# Designing a minibinder for a Lentilactobacillus helix-turn-helix protein

This site posed a problem of mixed chemistry: acidic and basic side chains lay among polar groups and hydrophobic patches, and a binder had to cover the patches without stranding the charges. The target was a DNA-binding helix-turn-helix protein from Lentilactobacillus, possibly a single domain of it. All structures and binding effects described here were predicted, not measured.

Target sequence: MEKISLNEVLAENILIRSQRLGLNLTGLIKKSGLSRNSLSYIRNGHARKIAFLTLEKIAQALECEPYELLKPVDF

Starting minibinder: SLEDRLFKVRVIAYNADPKVVPGEDDDDGGPVAAHATFKSRAAALRFAKAFMRKTVRRRGVKNVRFTIRIKHGDEVTTIHIPPDEILAFLAQ

Here is the predicted structure of the unmutated complex.
């Protein structure tokens, strides 16, 4: 089993959960209060570091707990 | 179970260039995914390749990278395809 990196786990969670909620990037920016540049960087899997507050803002916008974003998405 | 005999596939396209910021609407060049379930691994891979071909046509092969995840029973296979490997992967 090939290991998926944590930054891609987070990116996949953001993509799948935002799709389930009908949120595009603009909606996610509005709900999270994060900048377009930050969200784009994170949800494309480029971020190697994330502040706890940033993770909390994303989780709040996606209506889940922060730890859930760090688990591989179920199929 | 019967679901354990099936192949579940998710293919995700990500922007390859960290300096690219997508636009404001749904066609913004950000990450996109497709998923489906098939009776065979070969069918799951054909589905992923079809998605890759459509995405490459729309965005350009240098601008995307892909991750394919295939679940079969308890096994999950992950294939990472950077931009410079896309054409070779599609040719297989």
């Amino acid at each position: 089993m090939e290991k998926i990196s944590l930054n891609e786990v987070l990116a996949e969670n953001i993509l799948i959960r935002s799709q389930r909620l009908g949120l595009n990037l603009t909606g996610l920016i509005k709900k999270s209060g994060l900048s377009r540049n930050s969200l784009s960087y994170i949800r494309n899997g480029h971020a190697r570091k994330i502040a706890f507050l940033t993770l909390e803002k994303i989780a709040q916008a996606l209506e889940c707990e922060p730890y859930e974003l760090l688990k591989p998405v179920d199929f | 179970s019967l679901e354990d005999r099936l192949f579940k596939v998710r293919v995700i396209a990500y922007n390859a260039d960290p300096k690219v910021v997508p636009g404001e609407d749904d066609d913004d060049g950000g990450p996109v995914a497709a998923h489906a379930t098939f009776k065979s691994r070969a069918a799951a891979l054909r589905f992923a390749k079809a998605f890759m071909r459509k995405t490459v046509r729309r965005r350009g092969v240098k601008n995307v990278r892909f991750t394919i995840r295939i679940k079969h029973g308890d096994e999950v296979t992950t294939i990472h395809i950077p931009p410079d490997e896309i054409l070779a992967f599609l040719a297989q």

The 92-residue binder presented a sheet and a long loop to the target. Every mutation below was made in the binder, on whichever design was the current lead.

## Variant 1: positions 15 and 32

With asparagine 15 to glutamine and valine 32 to glutamate, the binder was predicted to bind more strongly. Position 15, on the first strand, kept its backbone hydrogen bonds to the target's Asn44 and His46, while position 32, on the second, still only grazed the target's Leu15. The contacts did not explain the gain. Both mutations were carried forward.

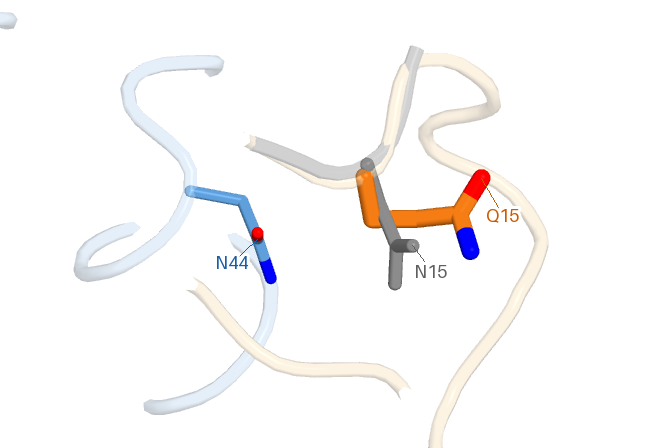
Asparagine 15 to glutamine beside the target's Asn44, with the old side chain gray, the new one orange and the target blue. Only one of the repeated predictions is pictured each time, with dashes for its possible hydrogen bonds; a bond that most other predictions lack is treated as absent in the text.

## Variant 2: positions 22, 80 and 85

Modeling suggested that, upon mutating proline 22 to alanine, histidine 80 to serine and glutamate 85 to glutamine, the binder gained affinity. Loop residue 22 traded contact with the target's Leu25 for a backbone hydrogen bond to Ser40. On the fourth strand, Ser80 hydrogen-bonded to the target's Glu2, which histidine had only skimmed. Position 85, in the second helix, made no lasting contact either way. The new bonds plausibly helped, and all three mutations entered the lead.

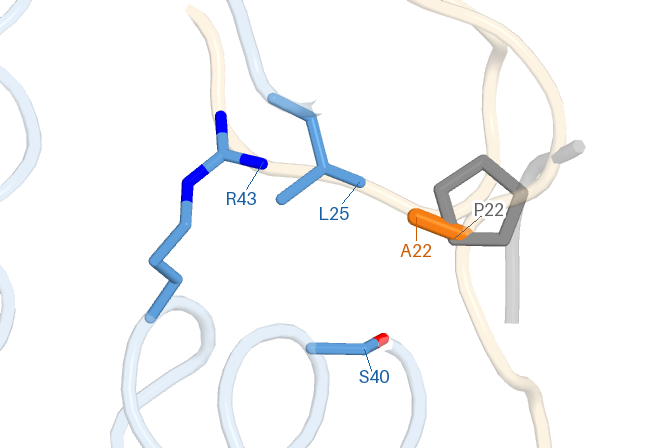
Proline 22 to alanine near the target's Leu25, Ser40 and Arg43.

## Variant 3: position 15

With glutamine 15 to leucine, the modeled association deteriorated. Leucine kept the backbone bonds and added contact with the target's Asn44, but the binder's Gly29 lost its backbone bond to that residue. A hydrocarbon side chain may have suited these polar surroundings poorly. Gln15 stayed.

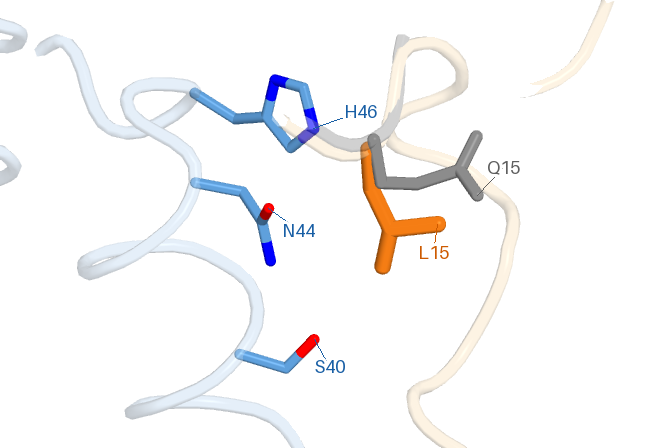
Glutamine 15 to leucine near the target's Ser40, Asn44 and His46.

## Variant 4: positions 25 and 70

The aspartate 25 to serine and isoleucine 70 to leucine variant roughly paralleled the current lead in predicted binding. Loop residue 25 gave up contact with the target's Asn24 and a hydrogen bond to the Leu25 backbone. Other loop bonds went too, but the binder's Glu24 gained one to the target's Ser40, perhaps compensating. Position 70, on the third strand, remained peripheral. Neither mutation was kept.

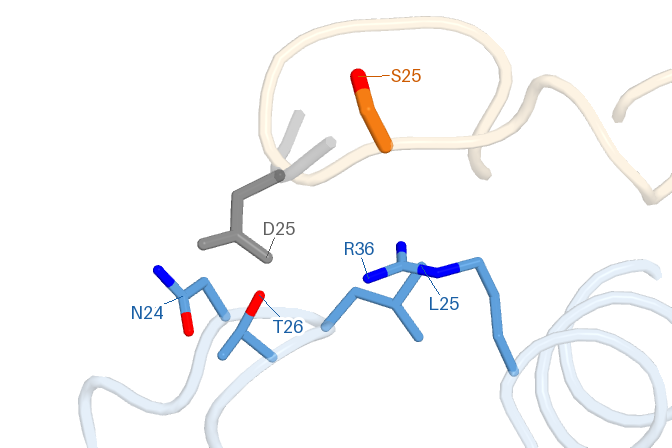
Aspartate 25 to serine near the target's Asn24, Leu25, Thr26 and Arg36.

## Variant 5: positions 21, 65 and 80

Mutated by valine 21 to histidine, arginine 65 to histidine and serine 80 to tyrosine, the binder was expected to bind far less strongly. On the third strand, Arg65 had formed a salt bridge with the target's Glu8 and a hydrogen bond to the Asn44 backbone; the shorter, mostly neutral histidine made neither. Tyr80 replaced the hydrogen bond to the target's Glu2 with packing against Glu2 and Glu8, and loop residue 21 lost the target's Arg36. Any of these could have contributed, and all were discarded.

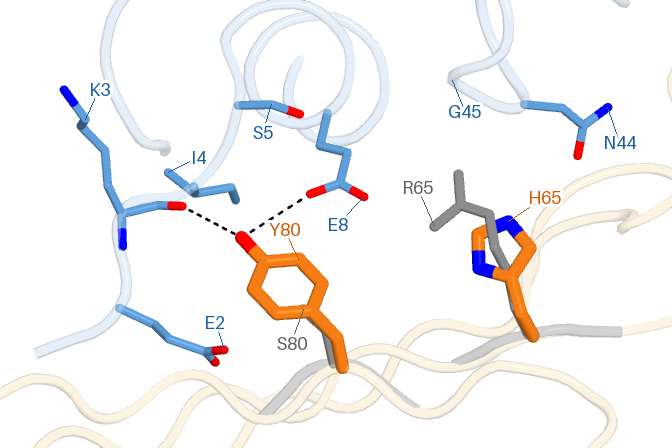
Serine 80 to tyrosine and arginine 65 to histidine near the target's Glu2, Glu8 and Asn44.

## Variant 6: positions 15 and 65

Upon glutamine 15 to asparagine and arginine 65 to tyrosine, the binder lost much of its modeled affinity. Asn15 preserved the backbone bonds. Tyr65 still bonded to the target's Asn44 backbone and touched His46, but could not form a salt bridge with Glu8. That missing charge, shared with variant 5, was a likely cause, though restoring Asn15 may also have hurt. The lead stood.

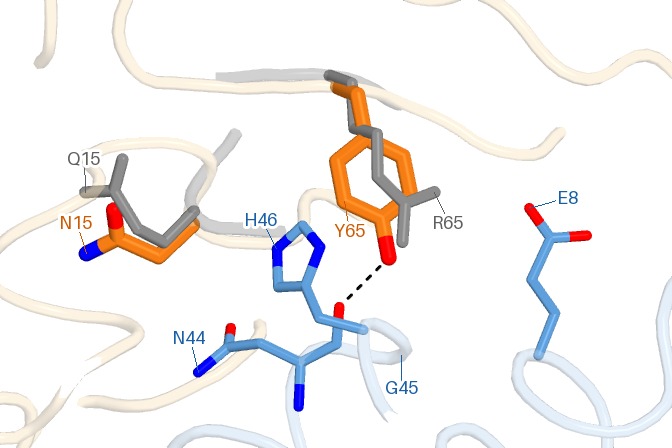
Arginine 65 to tyrosine and glutamine 15 to asparagine near the target's Glu8, Asn44 and His46.

## Variant 7: positions 25 and 69

With aspartate 25 to glycine and arginine 69 to asparagine, the predicted association deteriorated sharply. On the third strand, Asn69 still touched the target's Phe75 but offered Glu12 only a hydrogen bond in place of a salt bridge. Gly25 lost the aspartate's contacts. Since serine had shed those at little apparent cost, suspicion fell on position 69, although glycine could also have loosened the loop. Both were dropped.

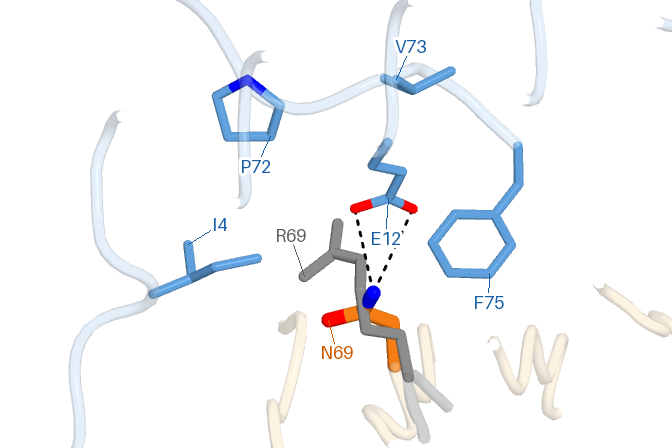
Arginine 69 to asparagine near the target's Glu12 and Phe75.

## Variant 8: position 78

The threonine 78 to serine variant outperformed the current lead in predicted binding. Threonine, on the fourth strand, had only brushed the target's Glu2. Serine rested against the target's Ile4, as the binder's Thr67 and Arg69 now did too. Removing a methyl group may have let the sheet settle onto this hydrophobic residue. Ser78 was carried forward.

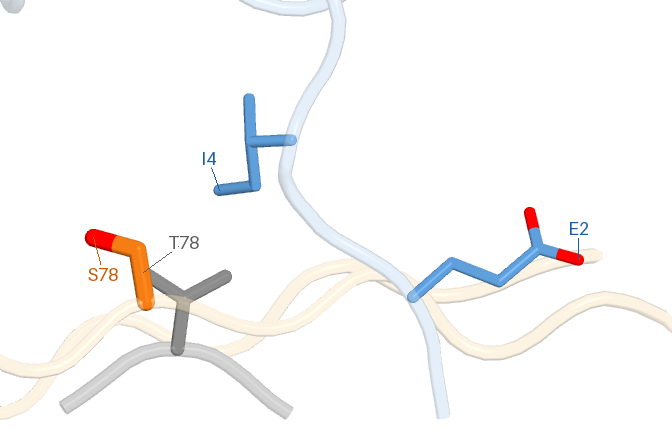
Threonine 78 to serine near the target's Glu2 and Ile4.

## Variant 9: position 14

With tyrosine 14 to arginine, the binder was predicted to bind much less strongly. The first-strand tyrosine had lain against the target's Ala11 and Asn44 and hydrogen-bonded to the Glu12 backbone. Arginine kept Asn44 and gained a salt bridge with Glu8, but lost the rest. An extra ion pair apparently could not replace the ring's fit, so Tyr14 stayed.

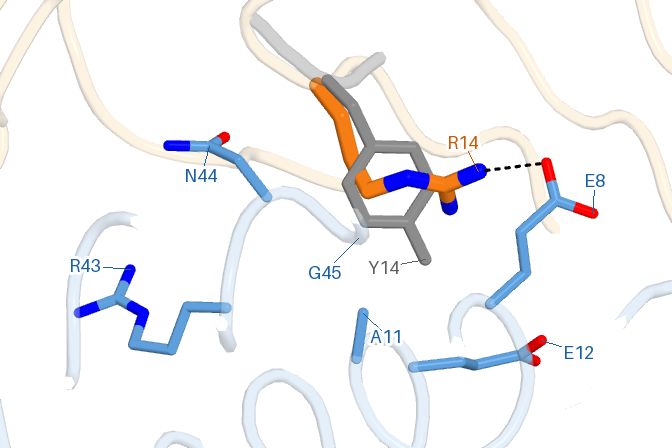
Tyrosine 14 to arginine near the target's Glu8, Ala11, Glu12 and Asn44.

## Variant 10: positions 67 and 85

Modeling suggested that, upon threonine 67 to arginine and glutamine 85 to glutamate, the binder roughly retained its affinity. Arg67, on the third strand, kept contact with the target's Ile4 and added a salt bridge to Glu8. However, position 85 lost a hydrogen bond it had acquired to the target's Met1 backbone, and the binder's Ser78 left Ile4. Gains and losses may have canceled, and the lead was unchanged.

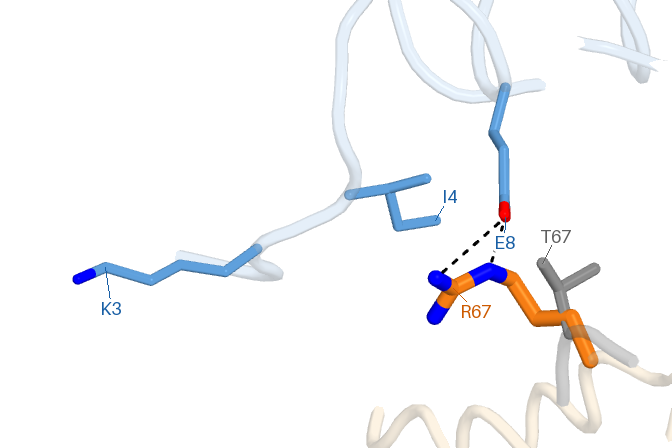
Threonine 67 to arginine near the target's Lys3, Ile4 and Glu8.

## Variant 11: positions 12, 33 and 85

With isoleucine 12 to glutamate, alanine 33 to glycine and glutamine 85 to valine, the predicted association deteriorated severely, and the binder could not be placed reliably. New contacts were therefore unknown. The first-strand isoleucine had touched the target's Glu12 and Leu15, so an acid there probably faced both repulsion and a hydrophobic neighbor. Glycine might also have destabilized the second strand, and valine could not repeat glutamine's side-chain bond to the target's Met1. None was kept.

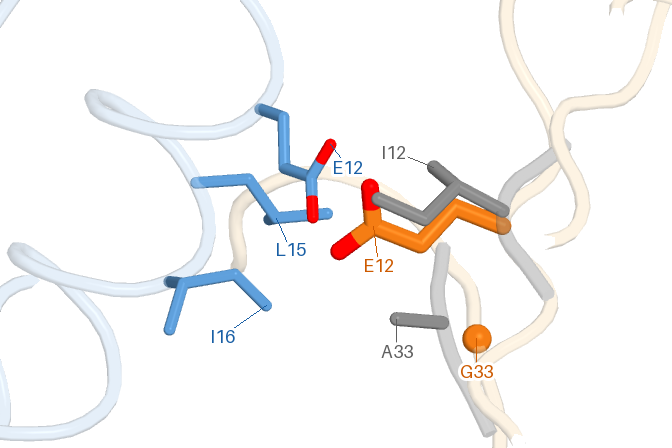
Isoleucine 12 to glutamate and alanine 33 to glycine, laid onto the earlier design's pose near the target's Glu12, Leu15 and Ile16.

## Variant 12: positions 10 and 71

The arginine 10 to leucine and lysine 71 to methionine variant about matched the current lead in modeled binding. Leu10, on the first strand, kept contact with the target's Ile16 and Phe75. It lost a salt bridge to Glu12 and a bond to the Asp74 backbone, but also removed a positive charge near the target's Arg20, possibly an even trade. On the third strand, Met71 met Phe75 as lysine had. Neither was adopted.

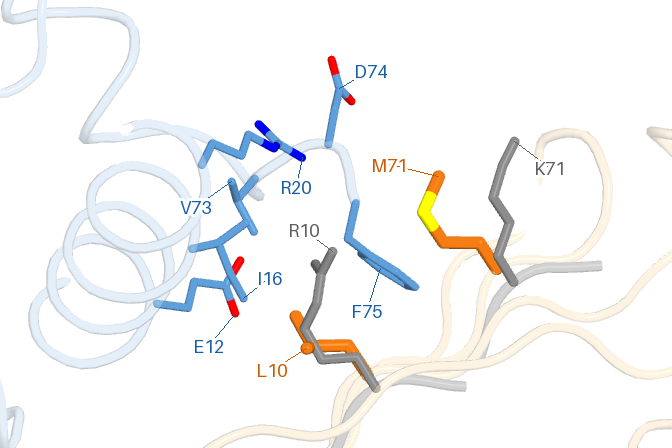
Arginine 10 to leucine and lysine 71 to methionine near the target's Glu12, Ile16, Arg20 and Phe75.

## Variant 13: position 80

Mutated by serine 80 to histidine, the binder was expected to bind less strongly. In the current lead, Ser80 paired backbone to backbone with the target's Glu2, touched Ile4 and hydrogen-bonded to Glu8. Histidine kept only the Glu8 bond. Its bulk probably held the chains apart, consistent with variants 2 and 5. Ser80 stayed.

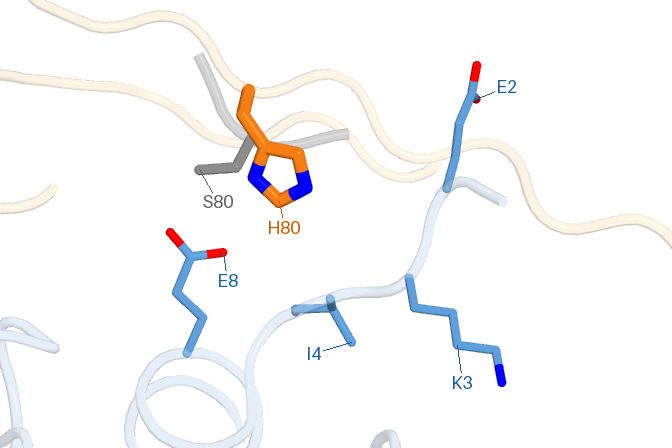
Serine 80 to histidine near the target's Glu2, Ile4 and Glu8.

## Variant 14: position 69

Upon arginine 69 to leucine, the binder lost a great deal of predicted affinity. Leucine still touched the target's Ile4 and Phe75, but forfeited the Glu12 salt bridge and a hydrogen bond to the Val73 backbone. Together with variant 7, this suggested that the position needed arginine's charge and reach. Arg69 stayed.

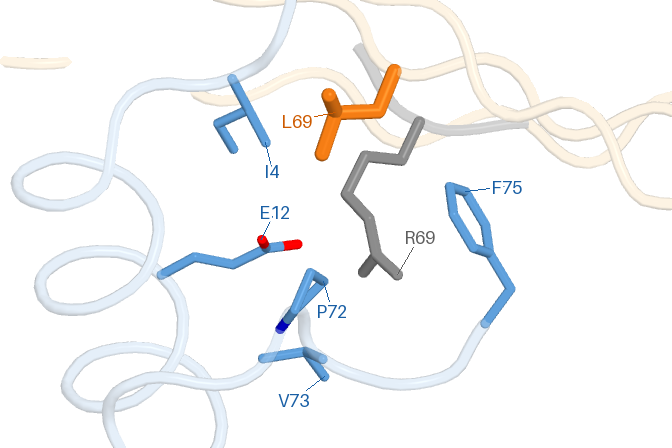
Arginine 69 to leucine near the target's Ile4, Glu12, Val73 and Phe75.

## Variant 15: positions 9 and 71

With valine 9 to threonine and lysine 71 to histidine, the modeled association deteriorated markedly. As before, first-strand position 9 skimmed the target's Phe75 and position 71 lay against it. Nearby, the binder's Arg69 lost Phe75, and Arg10 lost its bond to the target's Asp74 backbone. A rigid ring may have fit worse than flexible lysine or methionine, but the cause remained unclear. Both were dropped.

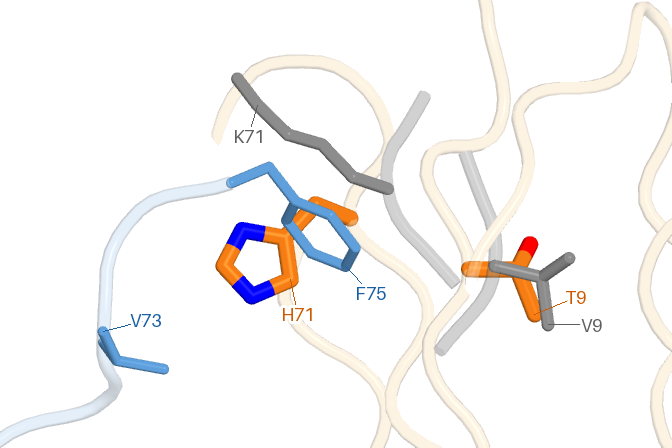
Lysine 71 to histidine and valine 9 to threonine near the target's Val73 and Phe75.

## Variant 16: positions 8, 33 and 89

The lysine 8 to arginine, alanine 33 to aspartate and phenylalanine 89 to proline variant greatly underperformed the current lead in predicted binding. Arg8, on the first strand, added a bond to the target's Phe75 backbone. Asp33 bonded to the target's Gln19 but put a charge against Leu15. Pro89 largely lost the target's Met1 and may have disturbed the second helix, while the binder's Arg10 lost its salt bridge. Blame could not be apportioned, and none was kept.

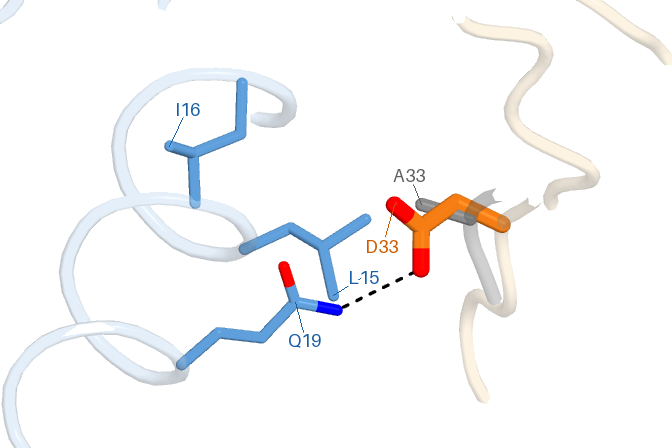
Alanine 33 to aspartate near the target's Leu15, Ile16 and Gln19.

## Variant 17: position 30

With glycine 30 to valine, the binder was predicted to bind less strongly. This loop position merely shifted from grazing the target's Asn44 to grazing Arg43, but the binder's Gly23 lost its backbone bond to the target's Arg36. Branched valine may have restricted a loop shape that glycine allowed. Gly30 stayed.

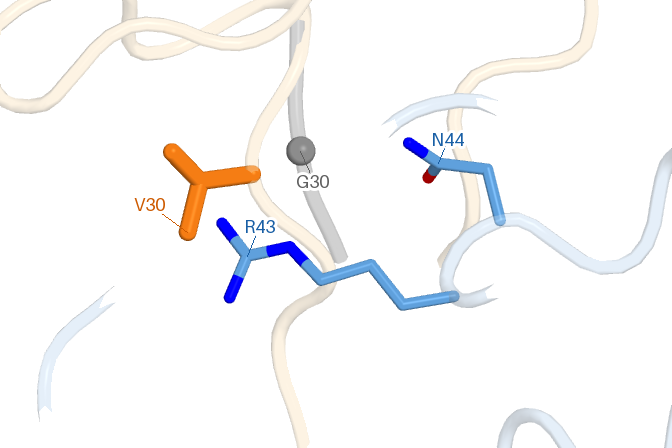
Glycine 30 to valine near the target's Arg43 and Asn44.

## Variant 18: positions 15 and 68

Modeling suggested that, upon glutamine 15 to histidine and isoleucine 68 to valine, the binder lost affinity. His15 kept the backbone bonds, and third-strand position 68 stayed at the fringe of the target's Ile4. As with leucine at 15, the binder's Gly29 lost its bond to the target's Asn44, a possible but unproven cause. Neither was kept.

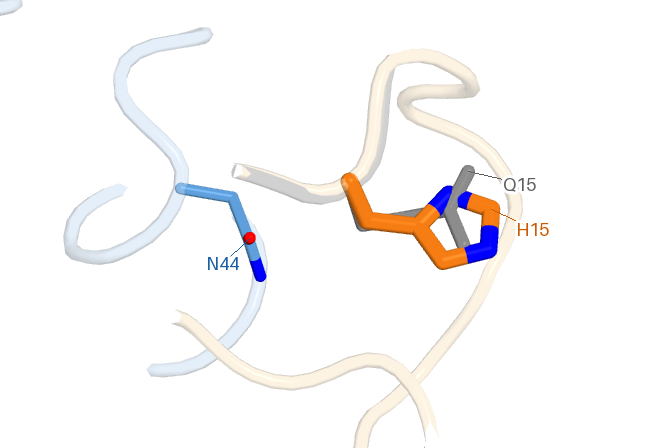
Glutamine 15 to histidine beside the target's Asn44.

## What this target wanted from a binder

The best design was variant 8, carrying Gln15, Ala22, Glu32, Ser78, Ser80 and Gln85. It was predicted to bind far better than the start, with a confidently modeled interface.

Final sequence: SLEDRLFKVRVIAYQADPKVVAGEDDDDGGPEAAHATFKSRAAALRFAKAFMRKTVRRRGVKNVRFTIRIKHGDEVTSISIPPDQILAFLAQ

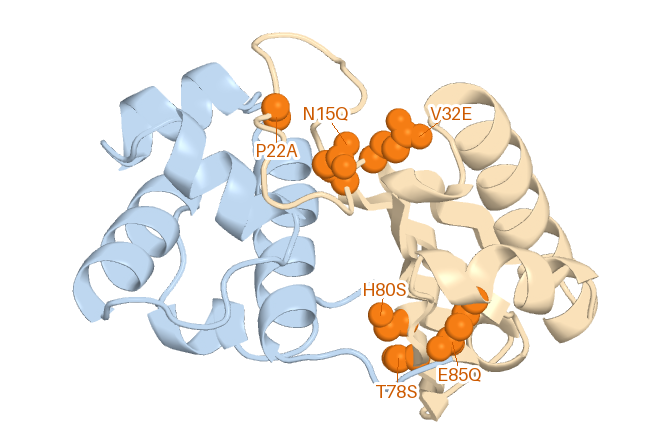
The whole final complex, with the target pale blue, the binder pale orange and side chains that differ from the start as orange spheres.

The predictions favored long, positive side chains facing the target's acids: Arg69 for Glu12 and, less cleanly tested, Arg65 for Glu8. Extra arginines at 14 and 67 brought no predicted gain. Between those anchors, the models favored aromatic Tyr14 over the target's Ala11 and probably hydrophobic Ile12 against its Leu15. Around the target's Phe75, binder positions 10 and 71 accepted either long basic or aliphatic side chains.

Small serines at 78 and 80 were favored against the target's N-terminal segment. Glutamine was preferred at 15, whose backbone bonded to the target's Asn44 and His46, and the loop fared well with Ala22 and Gly30.

The predictions argued against neutral residues at 69, bulk at 80, arginine at 14 and valine at 30. On evidence from combined mutations only, they also argued against losing the charge at 65, acids beside the target's Leu15, histidine at 71 and proline in the second helix.